The target is a protein containing an HMA (heavy-metal-associated) domain, a small fold in which helices lie against a beta sheet. The site spans lysine-rich strands, one side of a helix and the largely hydrophobic C-terminal stretch.

Target sequence: MEENNMKKKFKLQDLDCANCAAKMEEAIKKIEGVSDATVSFMAQKMTIEADDSRFDEIMKEVVSVCRKVEPDCVILL

The binder is an antibody Fv, numbered sequentially along each chain.

Starting design: VH: QVQLVQSGAEVKKPGASVKVSCKASGYSFYFYVINWVRQAPGQGLEWMGWIVPLQGATDYAQKVQGRVTMTADTSTSTAYMDLRSLRSDDTAVYYCARVDVSDDDIFMSVWGQGTTVTVSS VL: DIVMTQTPLSLSVTPGQPASISCKSSQSLLDGDGDTELYWYLQKPGQPPQLLIYEVSNRFSGVPDRFSGSGSGTDFTLKISRVEAEDVGIYYCMQDLEFPLTFGQGTKVEIK

Co-folded model of the target and the binder:
């Protein structure tokens, strides 16, 4: 019955652009297993809610898609 | 049980290098930033840098920039801090510490036991 | 870098009496989320630091309620309502707003 989603918040380093934050957020939401995501330029943080059983796999994809949008931004996992 | 277990004490001469290990257990090593913090005898805490195991990304304190390399081996869940060209003022206890992430909070709550590095001629 | 300044640097306290430690930062620790990135650690003799308080006033899991944090902006306080023998050690404030992470000089608390 209950699906197990994990929600985690991460600091970001060198997220220099609000438009980049919006693009990263959109890209993350398209990843299979992600139920919600936010990327905040003002807070320099992101929040990911995703399938608990696949969270490691999903986060690898999150890093990959974010690197395509903003190569200099580091997700402090 | 979440744990960080560090390698044993080291005695080095000036100019040598030291590599401290920090083995993680009880959690998914990929997900958590490892900070390195040192404490000289009778002194306070000094941040040295961090490594993100999943990405391999690092950032180093300016004071040790150029002399330190932080790495992570995800297959063994072990982080490493390699400090080169040692000086007497590098004598300190070196800690690894994991950032813990809960729902809406980020905090550095898990610390290794410390590794004493003594640099003397 | 954000400078963290603690006062006093040393406290000698009669068991059961209160203790108060001040921490001042060189700039506001308020982040874009509205969180204030101020943390308190205790380092007991011979041990690594342990987290006591996160984000000014939140006690970490397992920390007794005799510990409380308060403050805002640049001025912060850790209070121990009744000091016990197990509270002996060095207390550090730390900021996690920006890198490098910086710590106060430490406040040594002793039982007299």
């Amino acid at each position: 019955m209950e699906e197990n989603n994990m929600k985690k918040k991460f600091k970001l380093q060198d997220l220099d652009c609000a438009n980049c934050a919006a693009k990263m957020e959109e890209a993350i939401k398209k990843i299979e297993g992600v139920s919600d995501a936010t990327v905040s330029f003002m807070a320099q943080k992101m929040t990911i809610e995703a399938d608990d059983s696949r969270f490691d796999e999903i986060m690898k994809e999150v890093v990959s898609v974010c690197r395509k949008v903003e190569p200099d931004c580091v997700i402090l996992l | 049980q979440v744990q960080l277990v560090q390698s044993g004490a080291e005695v080095k001469k000036p100019g040598a290098s030291v590599k401290v290990s920090c083995k993680a257990s009880g959690y998914s090593f990929y997900f958590y930033v490892i900070n390195w913090v040192r404490q000289a005898p009778g002194q306070g805490l000094e941040w040295m840098g961090w490594i993100v195991p999943l990405q391999g990304a690092t950032d180093y304190a300016q004071k040790v920039q150029g002399r330190v390399t932080m790495t992570a081996d995800t297959s063994t869940s072990t982080a490493y801090m390699d400090l080169r060209s040692l000086r007497s003022d590098d004598t300190a206890v070196y800690y690894c510490a994991r950032v813990d992430v809960s729902d809406d909070d980020i905090f550095m709550s898990v610390w290794g036991q410390g590794t004493t590095v003594t640099v003397s001629s | 870098d954000i400078v963290m300044t603690q006062t006093p640097l040393s406290l000698s306290v009669t068991p059961g009496q209160p203790a108060s430690i001040s921490c001042k930062s060189s700039q506001s620790l308020l982040d874009g989320d509205g969180d204030t990135e101020l943390y308190w650690y205790l380092q007991k003799p011979g041990q690594p630091p342990q987290l006591l308080i996160y984000e000014v006033s939140n006690r970490f899991s397992g920390v007794p309620d005799r510990f409380s944090g308060s403050g805002s902006g640049t001025d912060f306080t850790l209070k121990i309502s009744r000091v016990e023998a197990e509270d002996v050690g060095i207390y550090y404030c730390m900021q996690d707003l920006e890198f490098p992470l910086t710590f106060g000089q430490g406040t040594k608390v002793e039982i007299k």

In the starting model, heavy-chain CDR-H1 and CDR-H2 cover the target's helix from D56 to V63 and its tail from V74 to L77. CDR-H3 runs beside target K7 to F10, while acidic light-chain residues pair with target K9, K11 and K45. All structures and binding effects described here are model predictions, not experimental findings.

Heavy-chain Y30H/D59E with light-chain D33N yields a binder predicted to grip the target less firmly than the running best, here the starting design. Before the edits, heavy-chain Y30 rests on target K60, heavy-chain D59 hydrogen-bonds to target Q13, and light-chain D33 forms salt bridges with target K9 and K45. The mutant cannot be placed reliably on the target, so its contacts are unknown and no single edit can be blamed. None is kept.

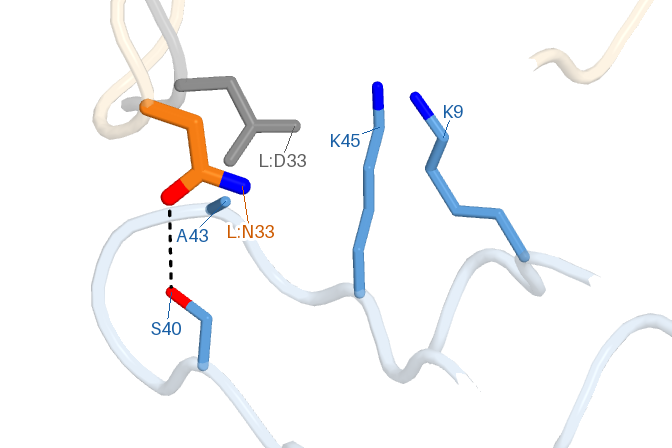
Light-chain D33N is shown with the old side chain in gray, the new one in orange, and target K9, S40, A43 and K45 in blue. Each close-up shows one of several predicted models, with close polar atoms joined by dashes; some don't hold up in repeat predictions, and the text doesn't count them.

The heavy-chain D103E mutant seems, in the prediction, to bind about as strongly as the running best. The aspartate in CDR-H3 only grazes target K7 to K9, whereas the longer glutamate lies against K7. Meanwhile, heavy-chain D104 loses its salt bridge to that lysine, so the changes may cancel. The starting design stays.

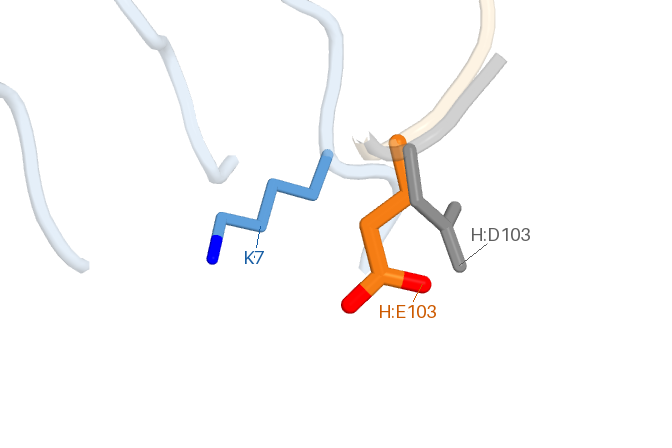
Heavy-chain D103E is shown beside target K7.

In comparison to the running best, the binder carrying light-chain D31N shows a predicted loss of affinity. This CDR-L1 aspartate forms a salt bridge with target K45, which a neutral amide cannot reproduce. The lost charge is only a tentative explanation, because the mutant has no dependable bound structure to inspect. The edit is dropped.

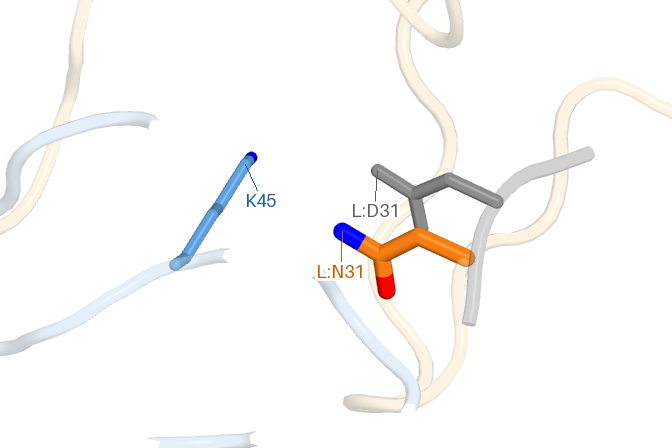
Light-chain D31N is shown with target K45.

The computed outcome of heavy-chain Y32N with light-chain D35N/D96S is no real change in binding. Heavy-chain residue 32 trades a hydrogen bond to target K8 for a backbone pairing with target L77. Light-chain N35 gives up the salt bridges to target K9 and K45, and light-chain S96 loses the one to target K11 while keeping its backbone hydrogen bond. These charge pairs may contribute little, or the new backbone bond may compensate for them. The edits are not carried forward.

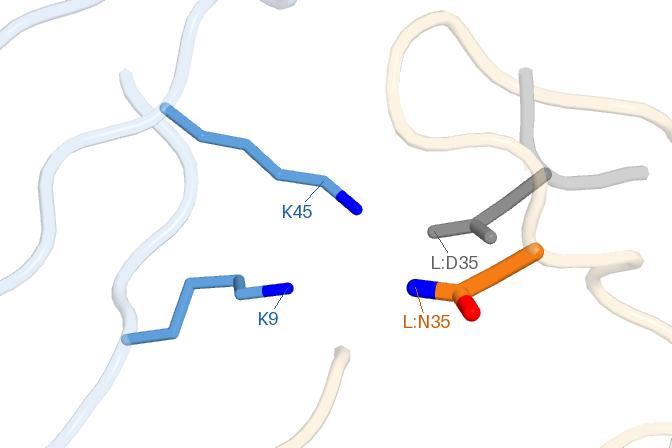
Light-chain D35N is shown with target K9 and K45.

Light-chain D33W leaves predicted affinity level with the running best. The salt bridges from this position to target K9 and K45 give way to an indole that spreads over target K9, S40, A43 and K45 to T47, with a hydrogen bond to S40. Light-chain E55 picks up target K9, while the salt bridges from light-chain D35 to target K45 and from heavy-chain D104 to target K7 disappear. Broad packing appears to replace charge pairing without improving on it, and the aspartate stays.

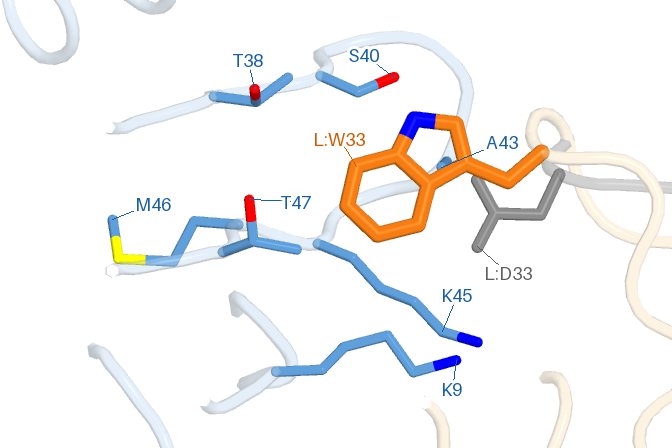
Light-chain D33W is shown among target K9, S40, A43, K45, M46 and T47.

Heavy-chain Y32F yields a binder expected to grip the target just as firmly as the running best. Removing the hydroxyl removes the hydrogen bond to target K8, and the remaining ring only brushes target L77. A bond to a flexible lysine often adds little because water serves the lysine equally well, which may be the case here. The tyrosine is retained.

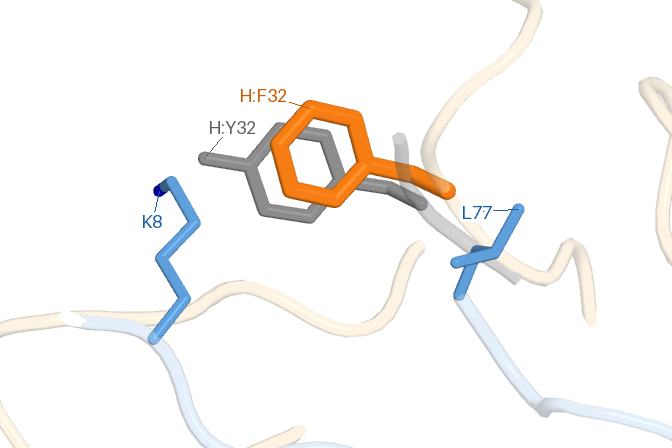
Heavy-chain Y32F is shown with target K8 and L77.

It seems from the model that the heavy-chain V52T/D103E/D104P mutant binds about as strongly as the running best. In CDR-H2, threonine loosens the valine's contact with target L76. In CDR-H3, E103 makes only glancing contact, and proline at 104 loses both the salt bridge to target K7 and the backbone hydrogen bond to target K9. None of the lost contacts appears essential in this setting, and the starting design remains in place.

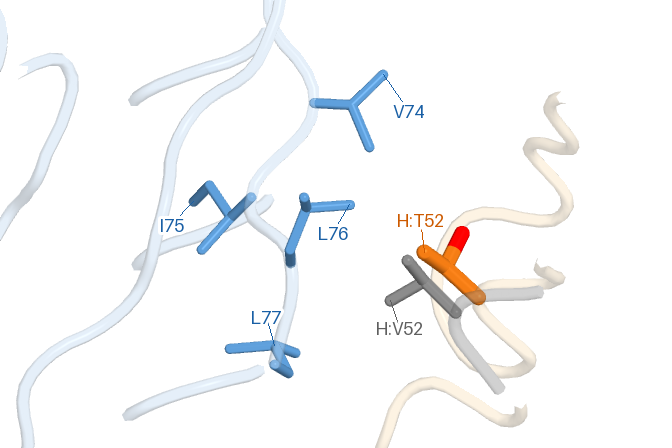
Heavy-chain V52T is shown beside target V74, I75, L76 and L77.

Compared with the running best, the binder carrying heavy-chain V101H shows a large gain in predicted affinity. The valine in CDR-H3 simply leans on target K8 and K9. Histidine fits against target K8, F10 and L77 and hydrogen-bonds to the backbone of K9 and L77, linking the strand to the C-terminus. The likely advantage is a flat ring that both packs and offers nitrogens to main-chain groups that valine cannot satisfy. The gain comes even though heavy-chain Q55 loses its bond to the target I75 backbone and heavy-chain D104 its salt bridge to target K7. This mutant becomes the running best.

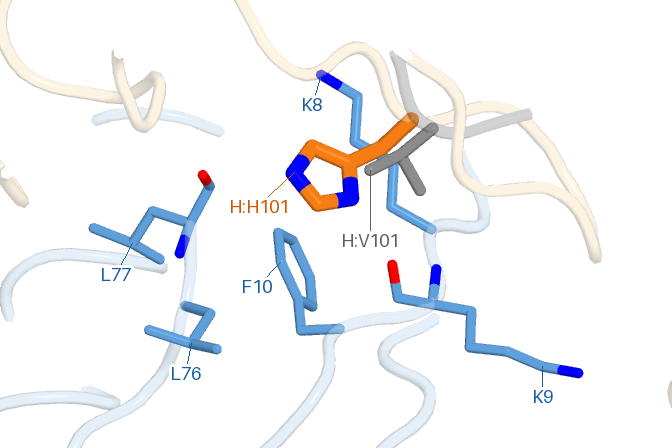
Heavy-chain V101H is shown with target K8, K9, F10, L76 and L77.

The predicted outcome of heavy-chain S28H/S102D/I106V is a loss of binding. Heavy-chain H28 preserves the serine's hydrogen bond to target D56, but D102 loses the light contact that S102 has with the target strand. At heavy-chain 106, isoleucine lies across target K9, F10 and K11, whereas the shorter valine hardly reaches K9. That lost packing is a plausible cause, though this mutant does not separate the edits. All are discarded.

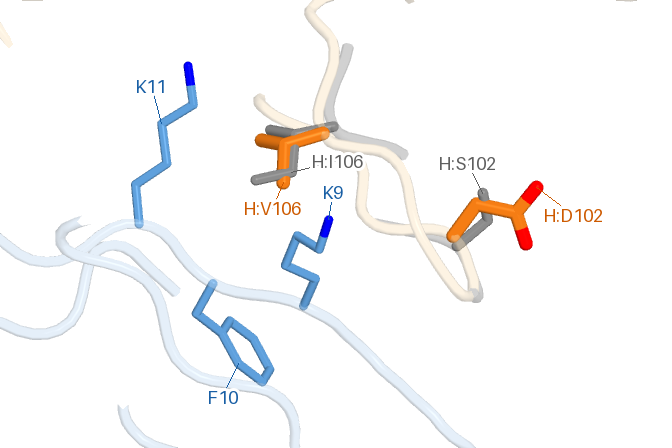
Heavy-chain I106V and S102D are shown with target K9, F10 and K11.

With heavy-chain D103E/D105S and light-chain D35L, predicted affinity improves over the running best. Heavy-chain E103 settles against target K7 and pairs with its backbone, while heavy-chain S105 comes just within reach of target K9. Light-chain L35 gives up the salt bridges to target K9 and K45, and light-chain F99 gains contact with target K11. Removing acids from a crowded acidic region may help CDR-H3 sit along the strand, but no edit can be credited alone. All are carried forward.

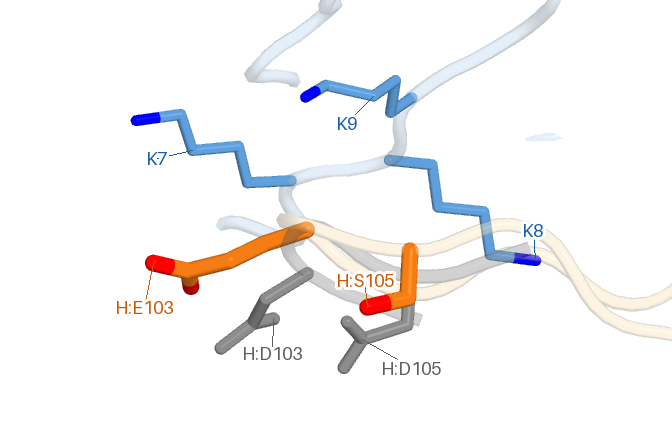
Heavy-chain D103E and D105S are shown with target K7, K8 and K9.

Heavy-chain V52T on its own yields a binder modelled to hold the target as firmly as the running best. Threonine again makes only faint contact with target V74 to L76, where valine sits against L76, and heavy-chain Q55 regains its hydrogen bond to the target I75 backbone. Either small, branched side chain appears adequate, and valine stays.

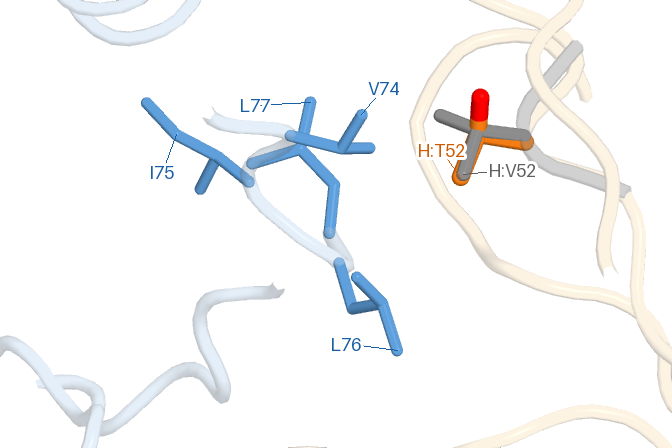
Heavy-chain V52T is shown against the target's tail, V74 to L77.

The heavy-chain E103D mutant seems to bind about as strongly as the running best in the prediction. The restored aspartate keeps both the packing and the backbone hydrogen bond with target K7, so neither requires glutamate. This suggests that the earlier gain comes from heavy-chain D105S, light-chain D35L or both. The running best keeps E103.

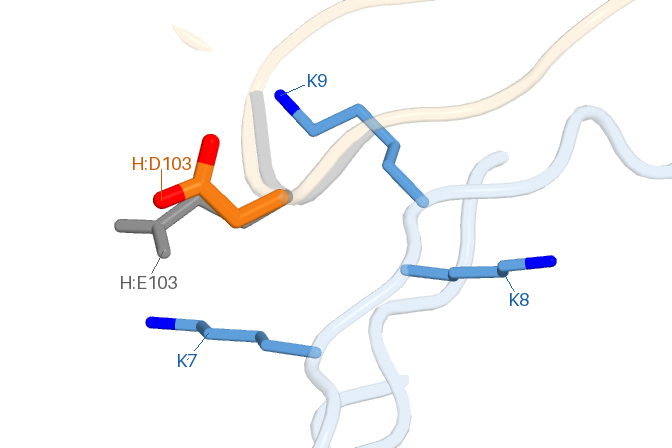
Heavy-chain E103D is shown beside target K7, K8 and K9.

In comparison to the running best, the binder carrying heavy-chain I106A shows a loss of computed affinity. Alanine makes no lasting contact where isoleucine covers target K9, F10 and K11. Heavy-chain D104 also loses its backbone bond to target K9, and light-chain F99 leaves target K11. New bonds from heavy-chain Q55 and H101 to the backbone of the target's tail do not make up the difference. Together with the mutant containing I106V, this points to a need for hydrophobic bulk here, and isoleucine stays.

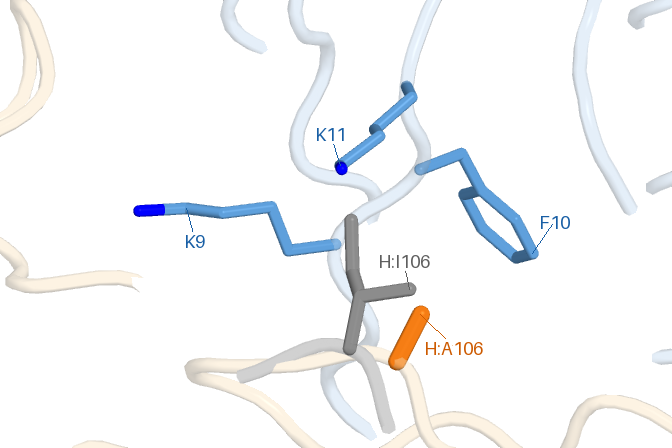
Heavy-chain I106A is shown with target K9, F10 and K11.

The modelled outcome of light-chain L35R is no real change in binding. Leucine only skims target K9, and arginine puts a positive charge near that lysine. The contacts do not explain why this goes unpenalized, although long, flexible side chains may turn their charges toward solvent. The position evidently does not require a hydrophobic residue, but the running best keeps leucine.

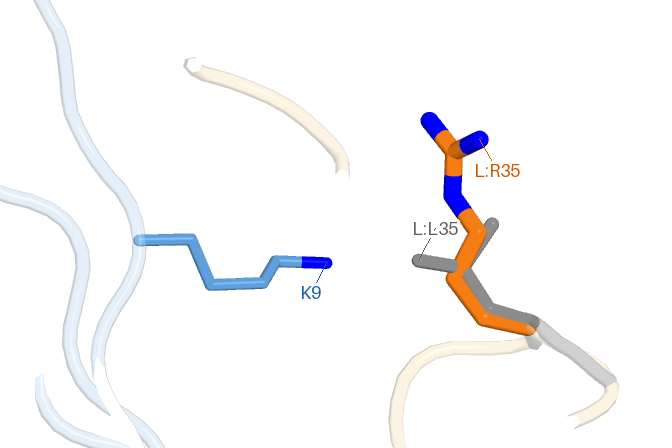
Light-chain L35R is shown next to target K9.

Heavy-chain F31L improves predicted affinity over the running best. In CDR-H1, phenylalanine rests on D56 and K60 of the target helix, whereas leucine contacts only D56. The contacts of heavy-chain W50 with target V74, heavy-chain D59 with target Q13 and light-chain F99 with target K11 also lapse. These changes do not account for the gain, though a smaller side chain may sit more easily against the helix. The edit is carried forward.

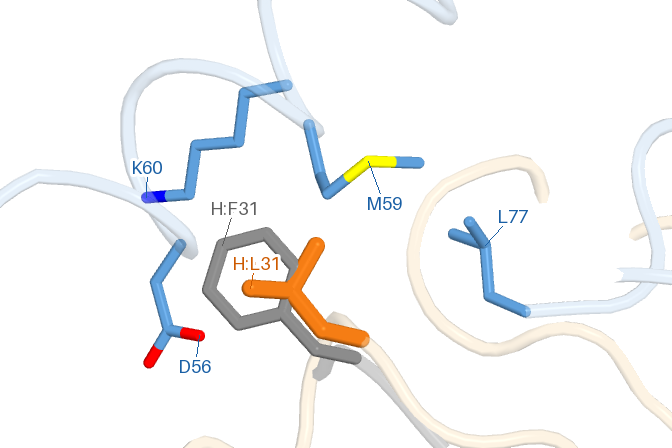
Heavy-chain F31L is shown with target D56, M59, K60 and L77.

Light-chain D31A yields a binder predicted to grip the target just as firmly as the running best. Alanine loses the salt bridge to target K45, while heavy-chain W50 and D59 recover their contacts with target V74 and Q13. Loss of charge alone therefore cannot explain both this result and that of D31N. The salt bridge may matter less once the heavy chain is better anchored, or asparagine may carry a cost of its own. The aspartate stays.

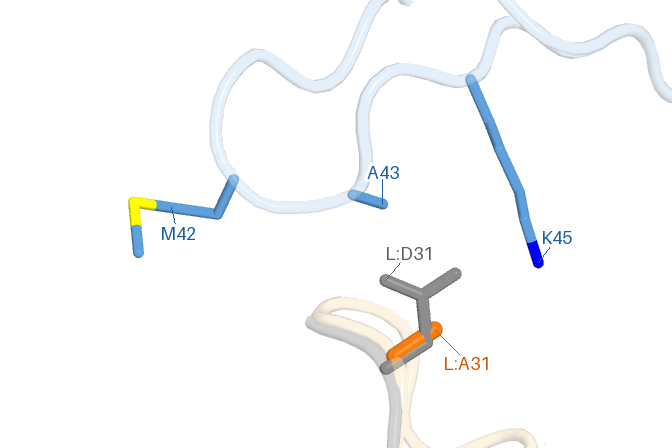
Light-chain D31A is shown with target M42, A43 and K45.

The best design overall carries heavy-chain F31L/V101H/D103E/D105S and light-chain D35L. It is predicted to bind far better than the starting design, and its interface is modelled with confidence.

Final design: VH: QVQLVQSGAEVKKPGASVKVSCKASGYSFYLYVINWVRQAPGQGLEWMGWIVPLQGATDYAQKVQGRVTMTADTSTSTAYMDLRSLRSDDTAVYYCARVDHSEDSIFMSVWGQGTTVTVSS VL: DIVMTQTPLSLSVTPGQPASISCKSSQSLLDGDGLTELYWYLQKPGQPPQLLIYEVSNRFSGVPDRFSGSGSGTDFTLKISRVEAEDVGIYYCMQDLEFPLTFGQGTKVEIK

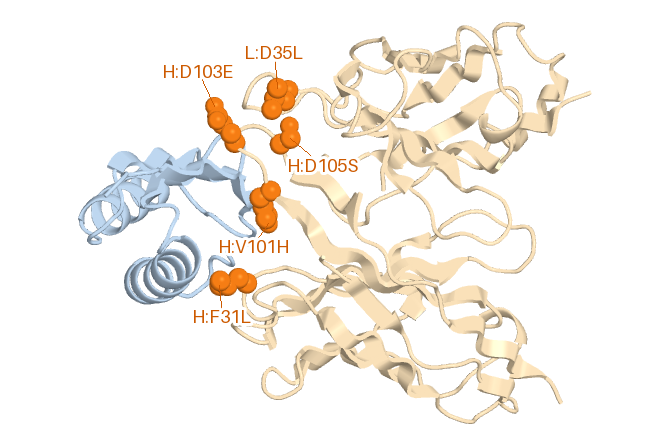
The final complex is shown with the target in pale blue, the binder in pale orange and the side chains that differ from the start as orange spheres.

Against this target, the predictions favor a binder anchored by CDR-H3. Heavy-chain 101 does far better as a histidine, which packs between target K8, F10 and L77 and bonds to the target backbone. Heavy-chain 106 calls for a hydrophobic side chain with the reach of isoleucine, and heavy-chain 102 to 104 hold the target strand mainly through backbone hydrogen bonds, with either acid acceptable at 103. At the target helix, leucine is favored over phenylalanine at heavy-chain 31. Heavy-chain V33, W50 and L54 and light-chain F99 cover the target's hydrophobic tail, although no mutant tests them.

Charge pairing appears less important than the target's many lysines suggest. Light-chain 35 needs no acid, light-chain 33 accepts tryptophan, and the design is predicted to bind better after a combined change that removes the acids at heavy-chain 105 and light-chain 35. The predictions argue against shortening heavy-chain I106 and against asparagine at light-chain 31, at least in the starting design. They also disfavor the combinations heavy-chain S28H/S102D/I106V and heavy-chain Y30H/D59E with light-chain D33N. Above all, they favor close packing and backbone hydrogen bonds where the target's first strand meets its C-terminus.